The starting design was a 71-residue minibinder of three helices, set against an endonuclease from Sphingomonadales. Its first and third helices lay across the target's strands, while the first and second met a helix near the target's N-terminus.

Target sequence: MKTFIMIAASTCMIAVGASAADARARGGHFSVQGSGGRGLNVSRSINRQPGSVAATRSIQTNGGHGVTTTRGGSWSNGVYSGGATHTTNNGTTWGRSTSATANPNGGGSFNSTVTGPAGGHATVSGSTGQQ

Starting design: DDEEQLEVLMYLDMLMDAYFNAKAAEKSKESERIIEIVRRSFESFIKKLKKGPSKSLYNIALEMYNDLFNQ

The two are predicted to dock like this:
């Protein structure tokens, strides 16, 4: 039920721990069980192809709450396209879509759009080498 | 080269995702701790990118960091 914080904490742990080794993980499953019947189960699958990566992660609590995250990225000709979509067990969905462009002269830009569970949007962006 | 750049950008995208989910959560000691971890991870990775071969990726990472933490 604190779905946002579960995703943030889980993603943060993966990012911190994945600085070298976890980038090669093909998938897996683990669980953390605490006293009082509280616990969670995490499963991941990762598919890598030249120029693209797709990953799915499921986080399920013992109380039946869960979220599945689908994340992907691709890179071609100096352009990145990617993002993440989070979907709860009851179908509530939110996520991010990100694009980035690397310019040959060392500049670059990005644009990232967040879509909230009620359908609202927010965008962050930046660029260098321009204005 | 292309595969390395993809890994860099997905890592940064993952850090941004963690940030926004922590910000969307109810403000708490836990959410603030996660934001701080993301901030430090961004800063550490930017230091690595500064020493790396791609000026474009370094600059993109700086732009992402500044949008999240200095605005």
């Amino acid at each position: 039920m604190k779905t946002f914080i579960m995703i943030a904490a889980s993603t943060c742990m993966i990012a911190v721990g994945a600085s070298a080794a976890d980038a090669r993980a093909r998938g897996g499953h683990f669980s953390v069980q605490g006293s009082g019947g509280r616990g969670l189960n995490v499963s991941r699958s990762i598919n890598r192809q030249p120029g693209s990566v797709a990953a799915t992660r499921s986080i399920q609590t013992n109380g039946g709450h869960g979220v599945t995250t689908t994340r992907g990225g691709s890179w071609s000709n100096g352009v990145y396209s990617g993002g993440a979509t989070h979907t709860t067990n009851n179908g509530t969905t939110w996520g991010r879509s990100t694009s980035a462009t690397a310019n040959p002269n060392g500049g670059g830009s990005f644009n990232s759009t967040v879509t909230g569970p009620a359908g609202g949007h927010a965008t962050v962006s930046g660029s260098t080498g321009q204005q | 080269d292309d595969e390395e750049q993809l890994e860099v950008l997905m890592y940064l995208d993952m850090l941004m995702d963690a940030y926004f989910n922590a910000k969307a959560a109810e403000k708490s000691k836990e959410s603030e701790r996660i934001i701080e971890i993301v901030r430090r991870s961004f800063e550490s990775f930017i230091k690595k990118l500064k020493k790396g071969p791609s000026k474009s990726l370094y600059n993109i990472a700086l732009e992402m960091y500044n949008d999240l933490f200095n605005q």

At the center, binder D13 and D17 paired with target R96 and R71, flanked by nonpolar packing against target W75, Y80 and F110. Every structure and every change in binding described here was computed, not measured.

Round 1 tested N21D in the binder's first helix, where the asparagine lay against target F4, I7 and A8 and hydrogen-bonded to W94. Predicted affinity decreased sharply, and the starting design remained the current lead. The variant could not be placed on the target with confidence. Aspartate has nearly the shape of asparagine, so the likely cost was putting a charge among nonpolar neighbors, or losing the amide's hydrogen-bond donor.

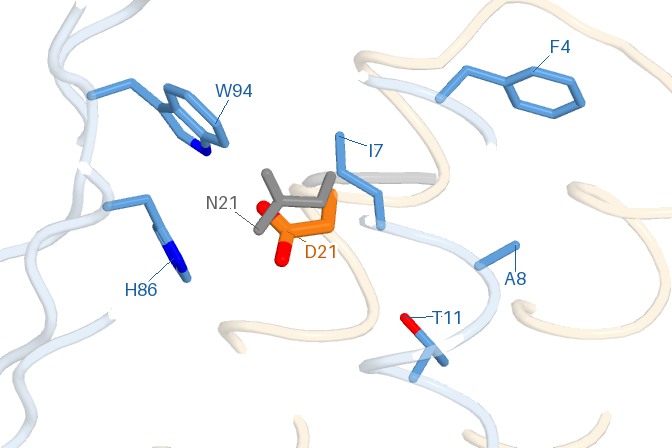
Binder N21D near target F4, I7, A8 and W94, with the old side chain gray, the new one orange and target residues blue. Dashes in these pictures mark polar contacts in a single prediction; the text follows the consensus of the predictions, so the two can differ.

Round 2 made E63A in the third helix, shortening a glutamate that rested on target F110, G126 and S127. The variant ranked better and became the current lead. Alanine still touched target F110 and S127, and its backbone hydrogen-bonded to T128. Binder M16 and L62 gained contacts with target F110 and T128, respectively, although some first-helix contacts disappeared. A small, uncharged residue probably let the helix settle more comfortably against the strands.

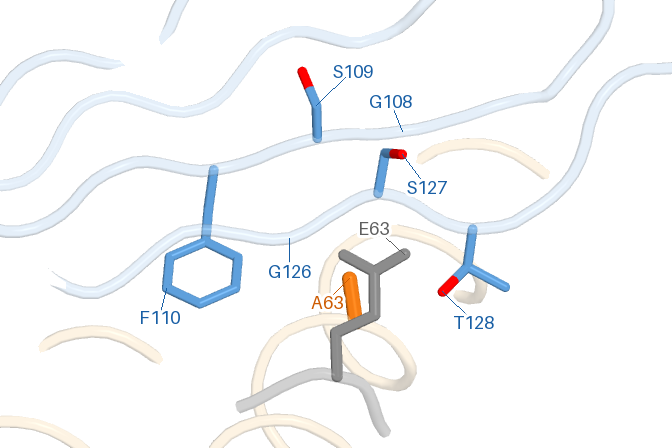
Binder E63A beside target F110, G126, S127 and T128.

In round 3, L62F put an aromatic ring in place of the leucine touching target T128. It came out behind in the prediction. The phenylalanine only grazed that threonine, and binder A25 lost contact with target F4. The flat ring may have fitted this spot less well than leucine.

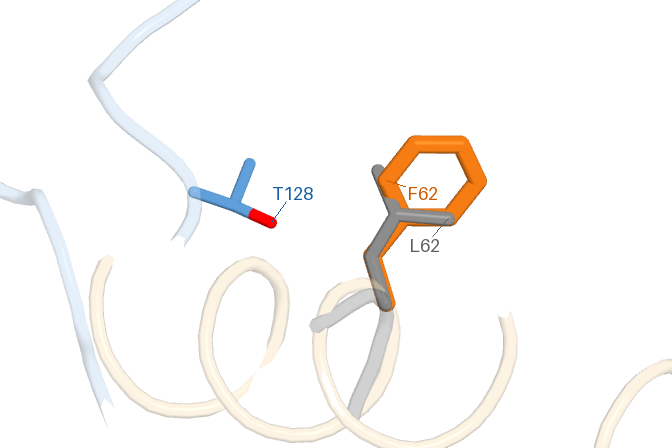
Binder L62F next to target T128.

Round 4 introduced L9M at a first-helix leucine lying against target W75 and Y80. Predicted affinity increased, making E63A+L9M the current lead. Methionine kept both aromatic partners, and binder L57 now reached target W75 too. The flexible, unbranched side chain plausibly adapted better to the rings, with which sulfur can also interact favorably.

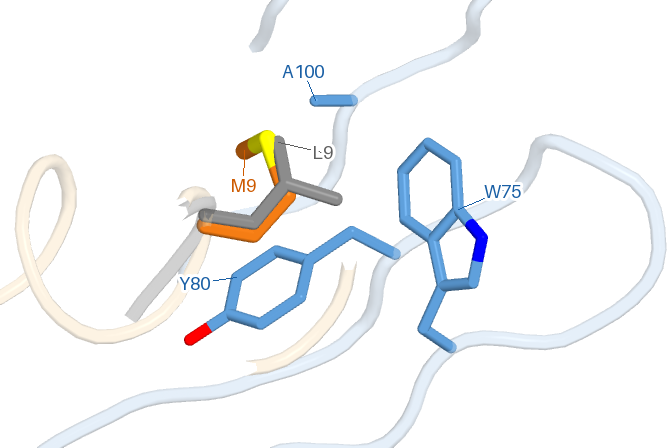
Binder L9M with target W75, Y80 and A100.

Round 5 tried E26I in the loop after the first helix, where the glutamate touched target F4. The variant ranked far worse, and no reliable bound arrangement emerged. That contact alone did not explain so large an effect; perhaps the β-branched isoleucine disturbed the shape of the loop.

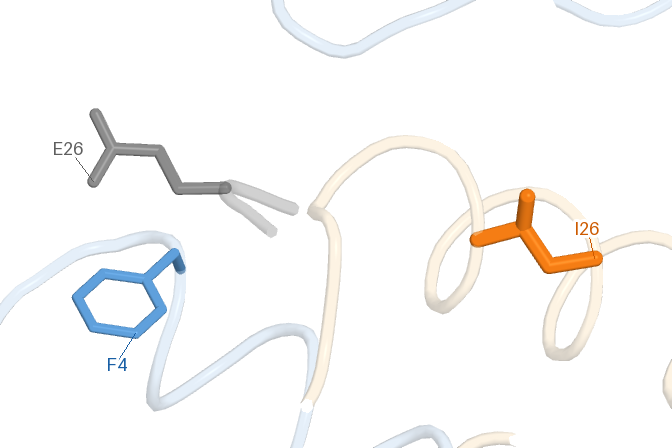
Binder E26I, overlaid on the earlier design's pose, near target F4.

Round 6 enlarged the third-helix leucine contacting target W75, through L57W. This design was predicted to bind much more weakly. Tryptophan touched target W75 and A102, but nearby contacts shifted: binder S56 lost its backbone-to-backbone hydrogen bond with target G106, and binder N59 and I60 left target G107 and A100, respectively. The bulky ring probably displaced the helix, at a cost that new contacts elsewhere did not repay.

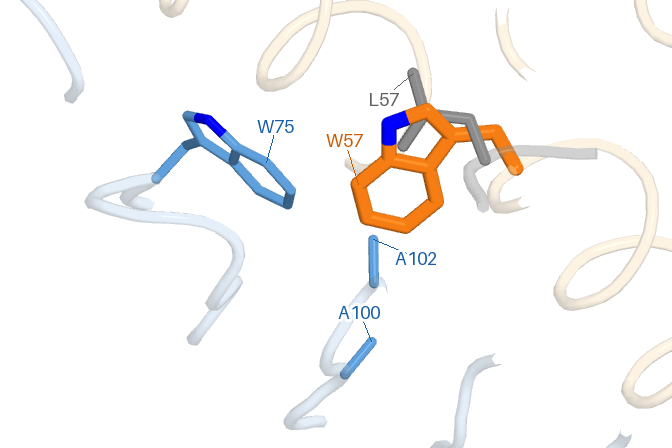
Binder L57W among target W75, A100 and A102.

In round 7, L6V trimmed a first-helix leucine surrounded by target G51, S52, V53, S74, W75 and Y80. Predicted affinity was essentially unchanged, and the current lead kept its leucine. Valine held most of these partners, exchanging target Y80 for G73, while binder Q5 lost its hydrogen bond to target W75. This patch appeared to accept either aliphatic side chain.

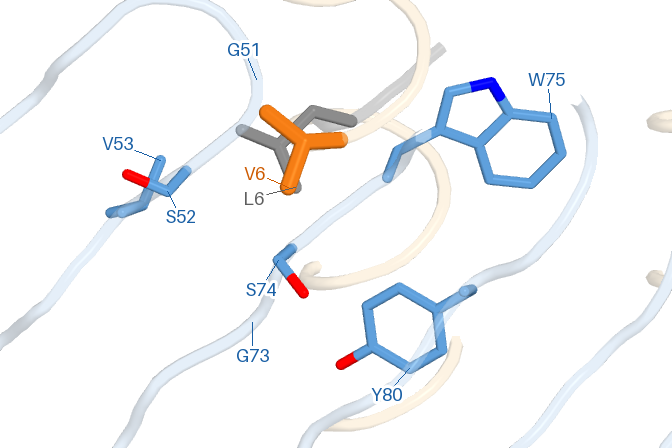
Binder L6V with target G51, S52, V53, G73, W75 and Y80.

Round 8 tested D13L in the middle of the first helix. The aspartate formed a salt bridge with target R96 and hydrogen bonds to Y80, T98 and the backbone of G83. The variant fell far behind in the prediction, with no trustworthy placement on the target. A leucine side chain can make none of those bonds, so it likely left the target's polar groups without a partner.

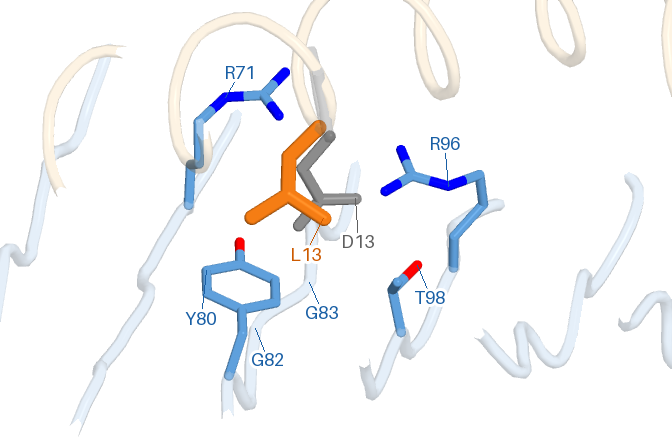
Binder D13L, overlaid on the earlier design's pose, amid target Y80, G83, R96 and T98.

Round 9 returned to the leucine beside target T128, this time with L62V. It ranked worse. Valine still touched the threonine, so the contacts offered no clear explanation. Since both a larger and a smaller replacement had lost ground, leucine's shape or its greater preference for helices may have mattered.

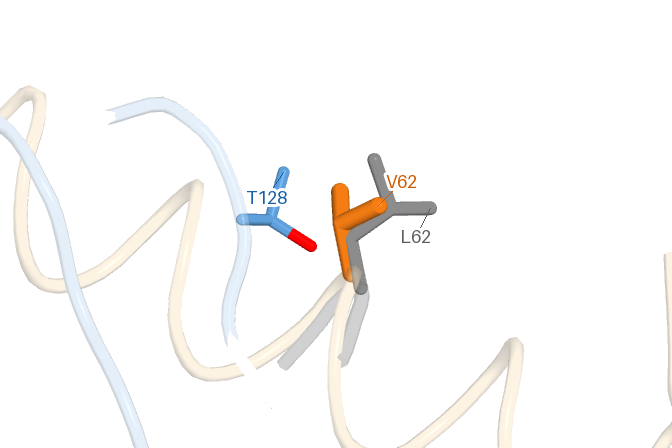
Binder L62V next to target T128.

Round 10 exchanged isomers with I60L, at a third-helix residue seated on target A100, T101, A102 and G108. Predicted affinity decreased steeply. Leucine contacted target S109 and F110 instead, and binder S56 lost hydrogen bonds to the backbone of target G106 and G107. With side-chain size unchanged, the position of the branch was probably what had held this end of the helix in place.

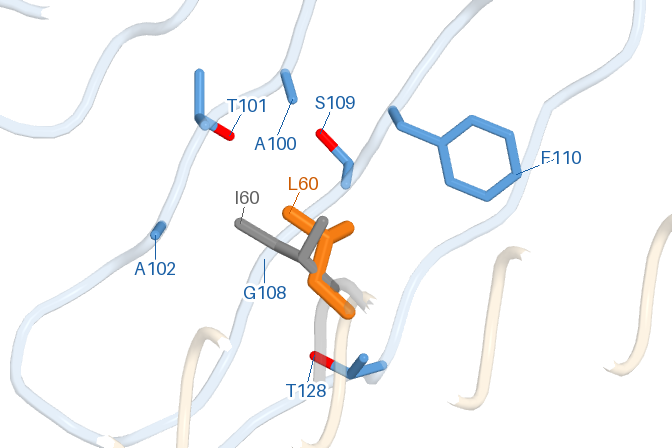
Binder I60L with target A100, A102, G108, S109 and F110.

In round 11, D67A replaced a third-helix aspartate lying against target F110. The design was predicted to bind more tightly, and E63A+L9M+D67A became the current lead. Alanine kept the contact with the ring, while binder Y11 lost one with target A18. As at binder position 63, the benefit plausibly came from no longer having to strip water from a carboxylate beside a nonpolar surface.

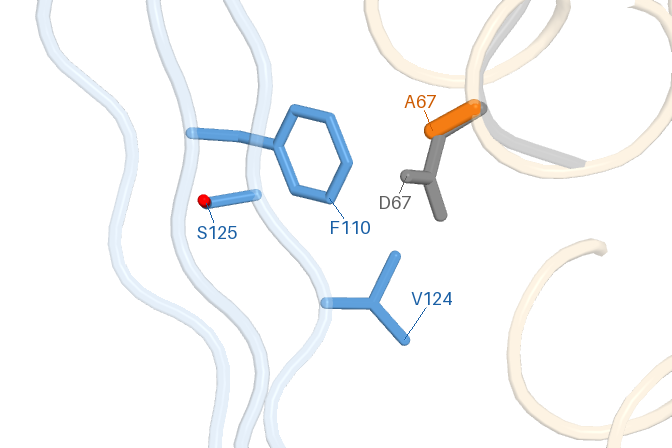
Binder D67A near target F110, V124 and S125.

Round 12 made M14E, at a first-helix methionine touching target I14 and R71. It ranked about level with the current lead and was not kept. Glutamate merely brushed the arginine, forming no salt bridge, and binder N21 lost contact with target I7. Loose attraction between the charges may have offset the lost packing.

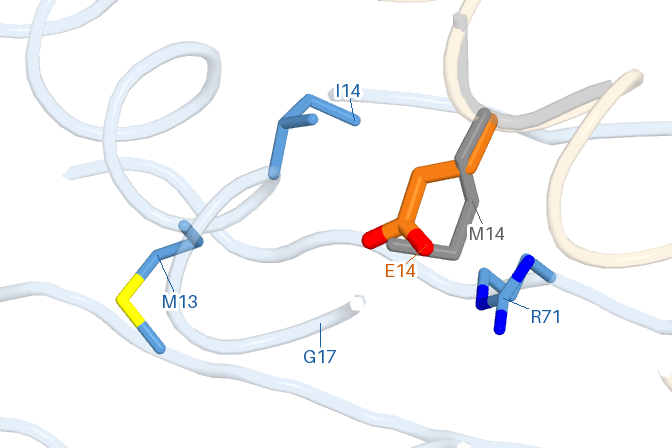
Binder M14E beside target I14 and R71.

Round 13 tried S56L near the start of the third helix. The serine sat against target A102 and G106 and hydrogen-bonded to the backbone of N103, G106 and G107. Predicted affinity decreased. Leucine touched target W75 and A102 but made none of those bonds, and binder N59 lost its own bond to target G106. The added nonpolar contact apparently could not replace a small polar residue fitted close to the backbone.

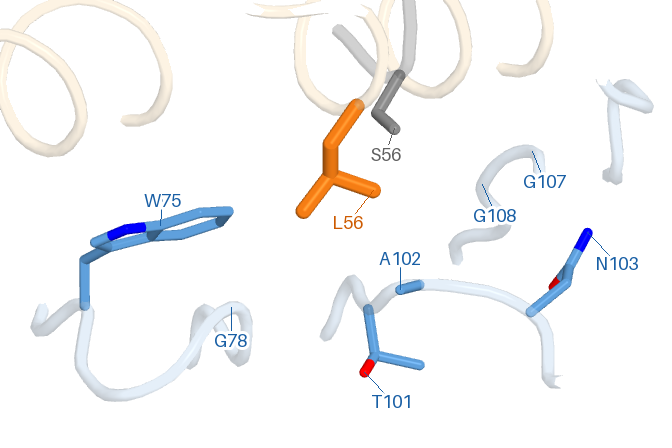
Binder S56L with target W75, A102, N103 and G107.

In round 14, E7L changed the first-helix glutamate that formed a salt bridge with target R48. The variant came out behind in the prediction. Leucine found no consistent partner, and binder D17 lost its packing against target R96. Giving up a charge pair for nothing in return was the likely cause.

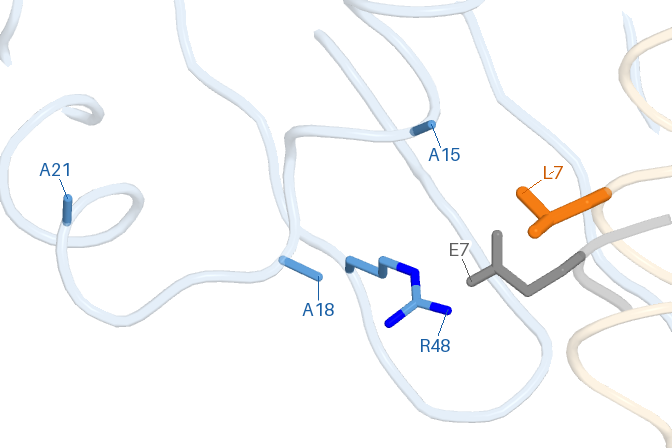
Binder E7L near target A15, A18 and R48.

Round 15 introduced A25L at a loop alanine in faint contact with target F4 and I7. Predicted affinity held roughly steady, so the current lead stood. Leucine settled against target I7 and A8, but binder E7 lost its salt bridge to target R48, and binder N21 left target I7. The gains and losses may have canceled.

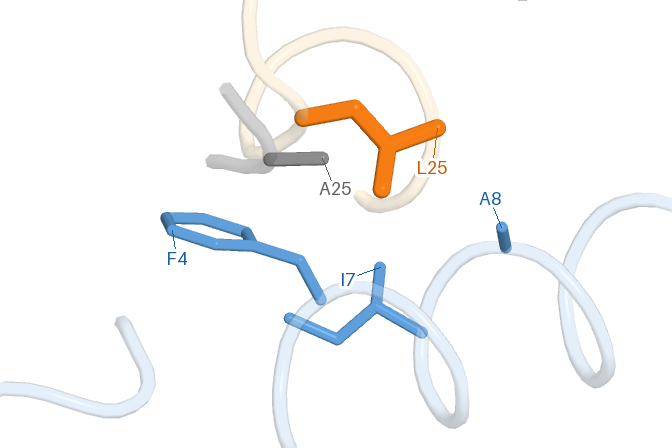
Binder A25L beside target F4, I7 and A8.

Round 16 tested F20M, where a first-helix phenylalanine covered target R96, V114 and V124. It ranked worse. Methionine reached the same residues, yet binder D13 lost its hydrogen bond to target G83, and binder M10 and M14 left target Y80 and I14, respectively. The rigid ring probably helped seat the whole helix.

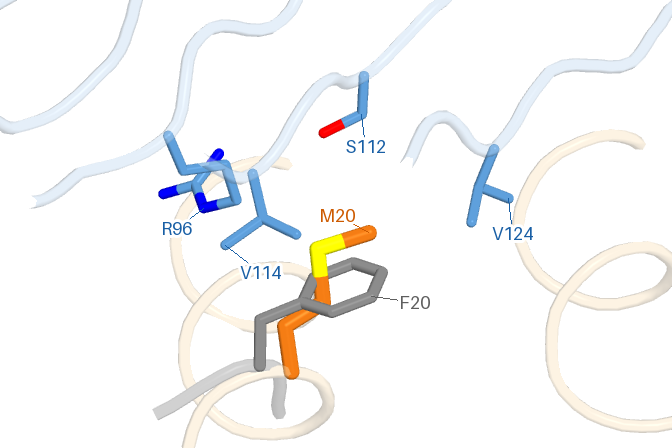
Binder F20M with target R96, V114 and V124.

The best design overall carried L9M+E63A+D67A. It ranked far better than the starting design, and its interface was predicted with confidence.

Final design: DDEEQLEVMMYLDMLMDAYFNAKAAEKSKESERIIEIVRRSFESFIKKLKKGPSKSLYNIALAMYNALFNQ

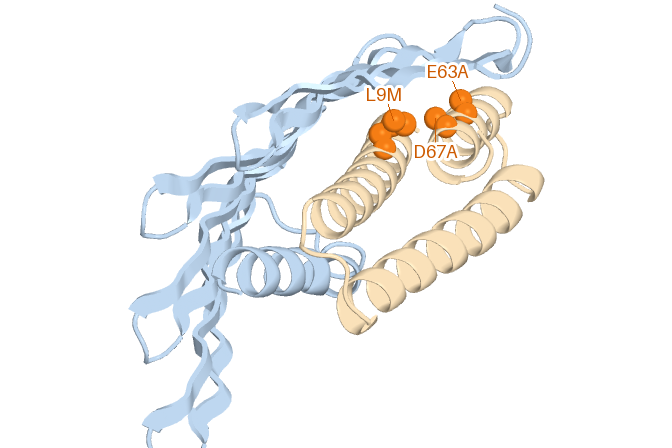
The whole final complex, with the target pale blue, the binder pale orange and the side chains of L9M+E63A+D67A as orange spheres.

Taken together, the predictions favored a polar center with closely fitted nonpolar flanks. On the binder's first helix, that meant D13 facing target R96, Y80 and T98, E7 paired with target R48, and a neutral amide at N21 beside target W94. Binder D17 also bridged to target R71 and R96, though it was never varied. Flexible M9 suited target W75 and Y80, and aromatic F20 suited target V114 and V124, while binder positions 6, 14 and 25 each tolerated the one replacement tried.

On the binder's third helix, the predictions favored small, polar S56 against the target backbone, β-branched I60, leucines at 57 and 62, and alanines at 63 and 67 over target F110. They disfavored acidic residues beside that ring or at binder position 21, aromatic bulk at 57 or 62, isoleucine at loop position 26, and leucine in place of a side chain already engaged in salt bridges or hydrogen bonds.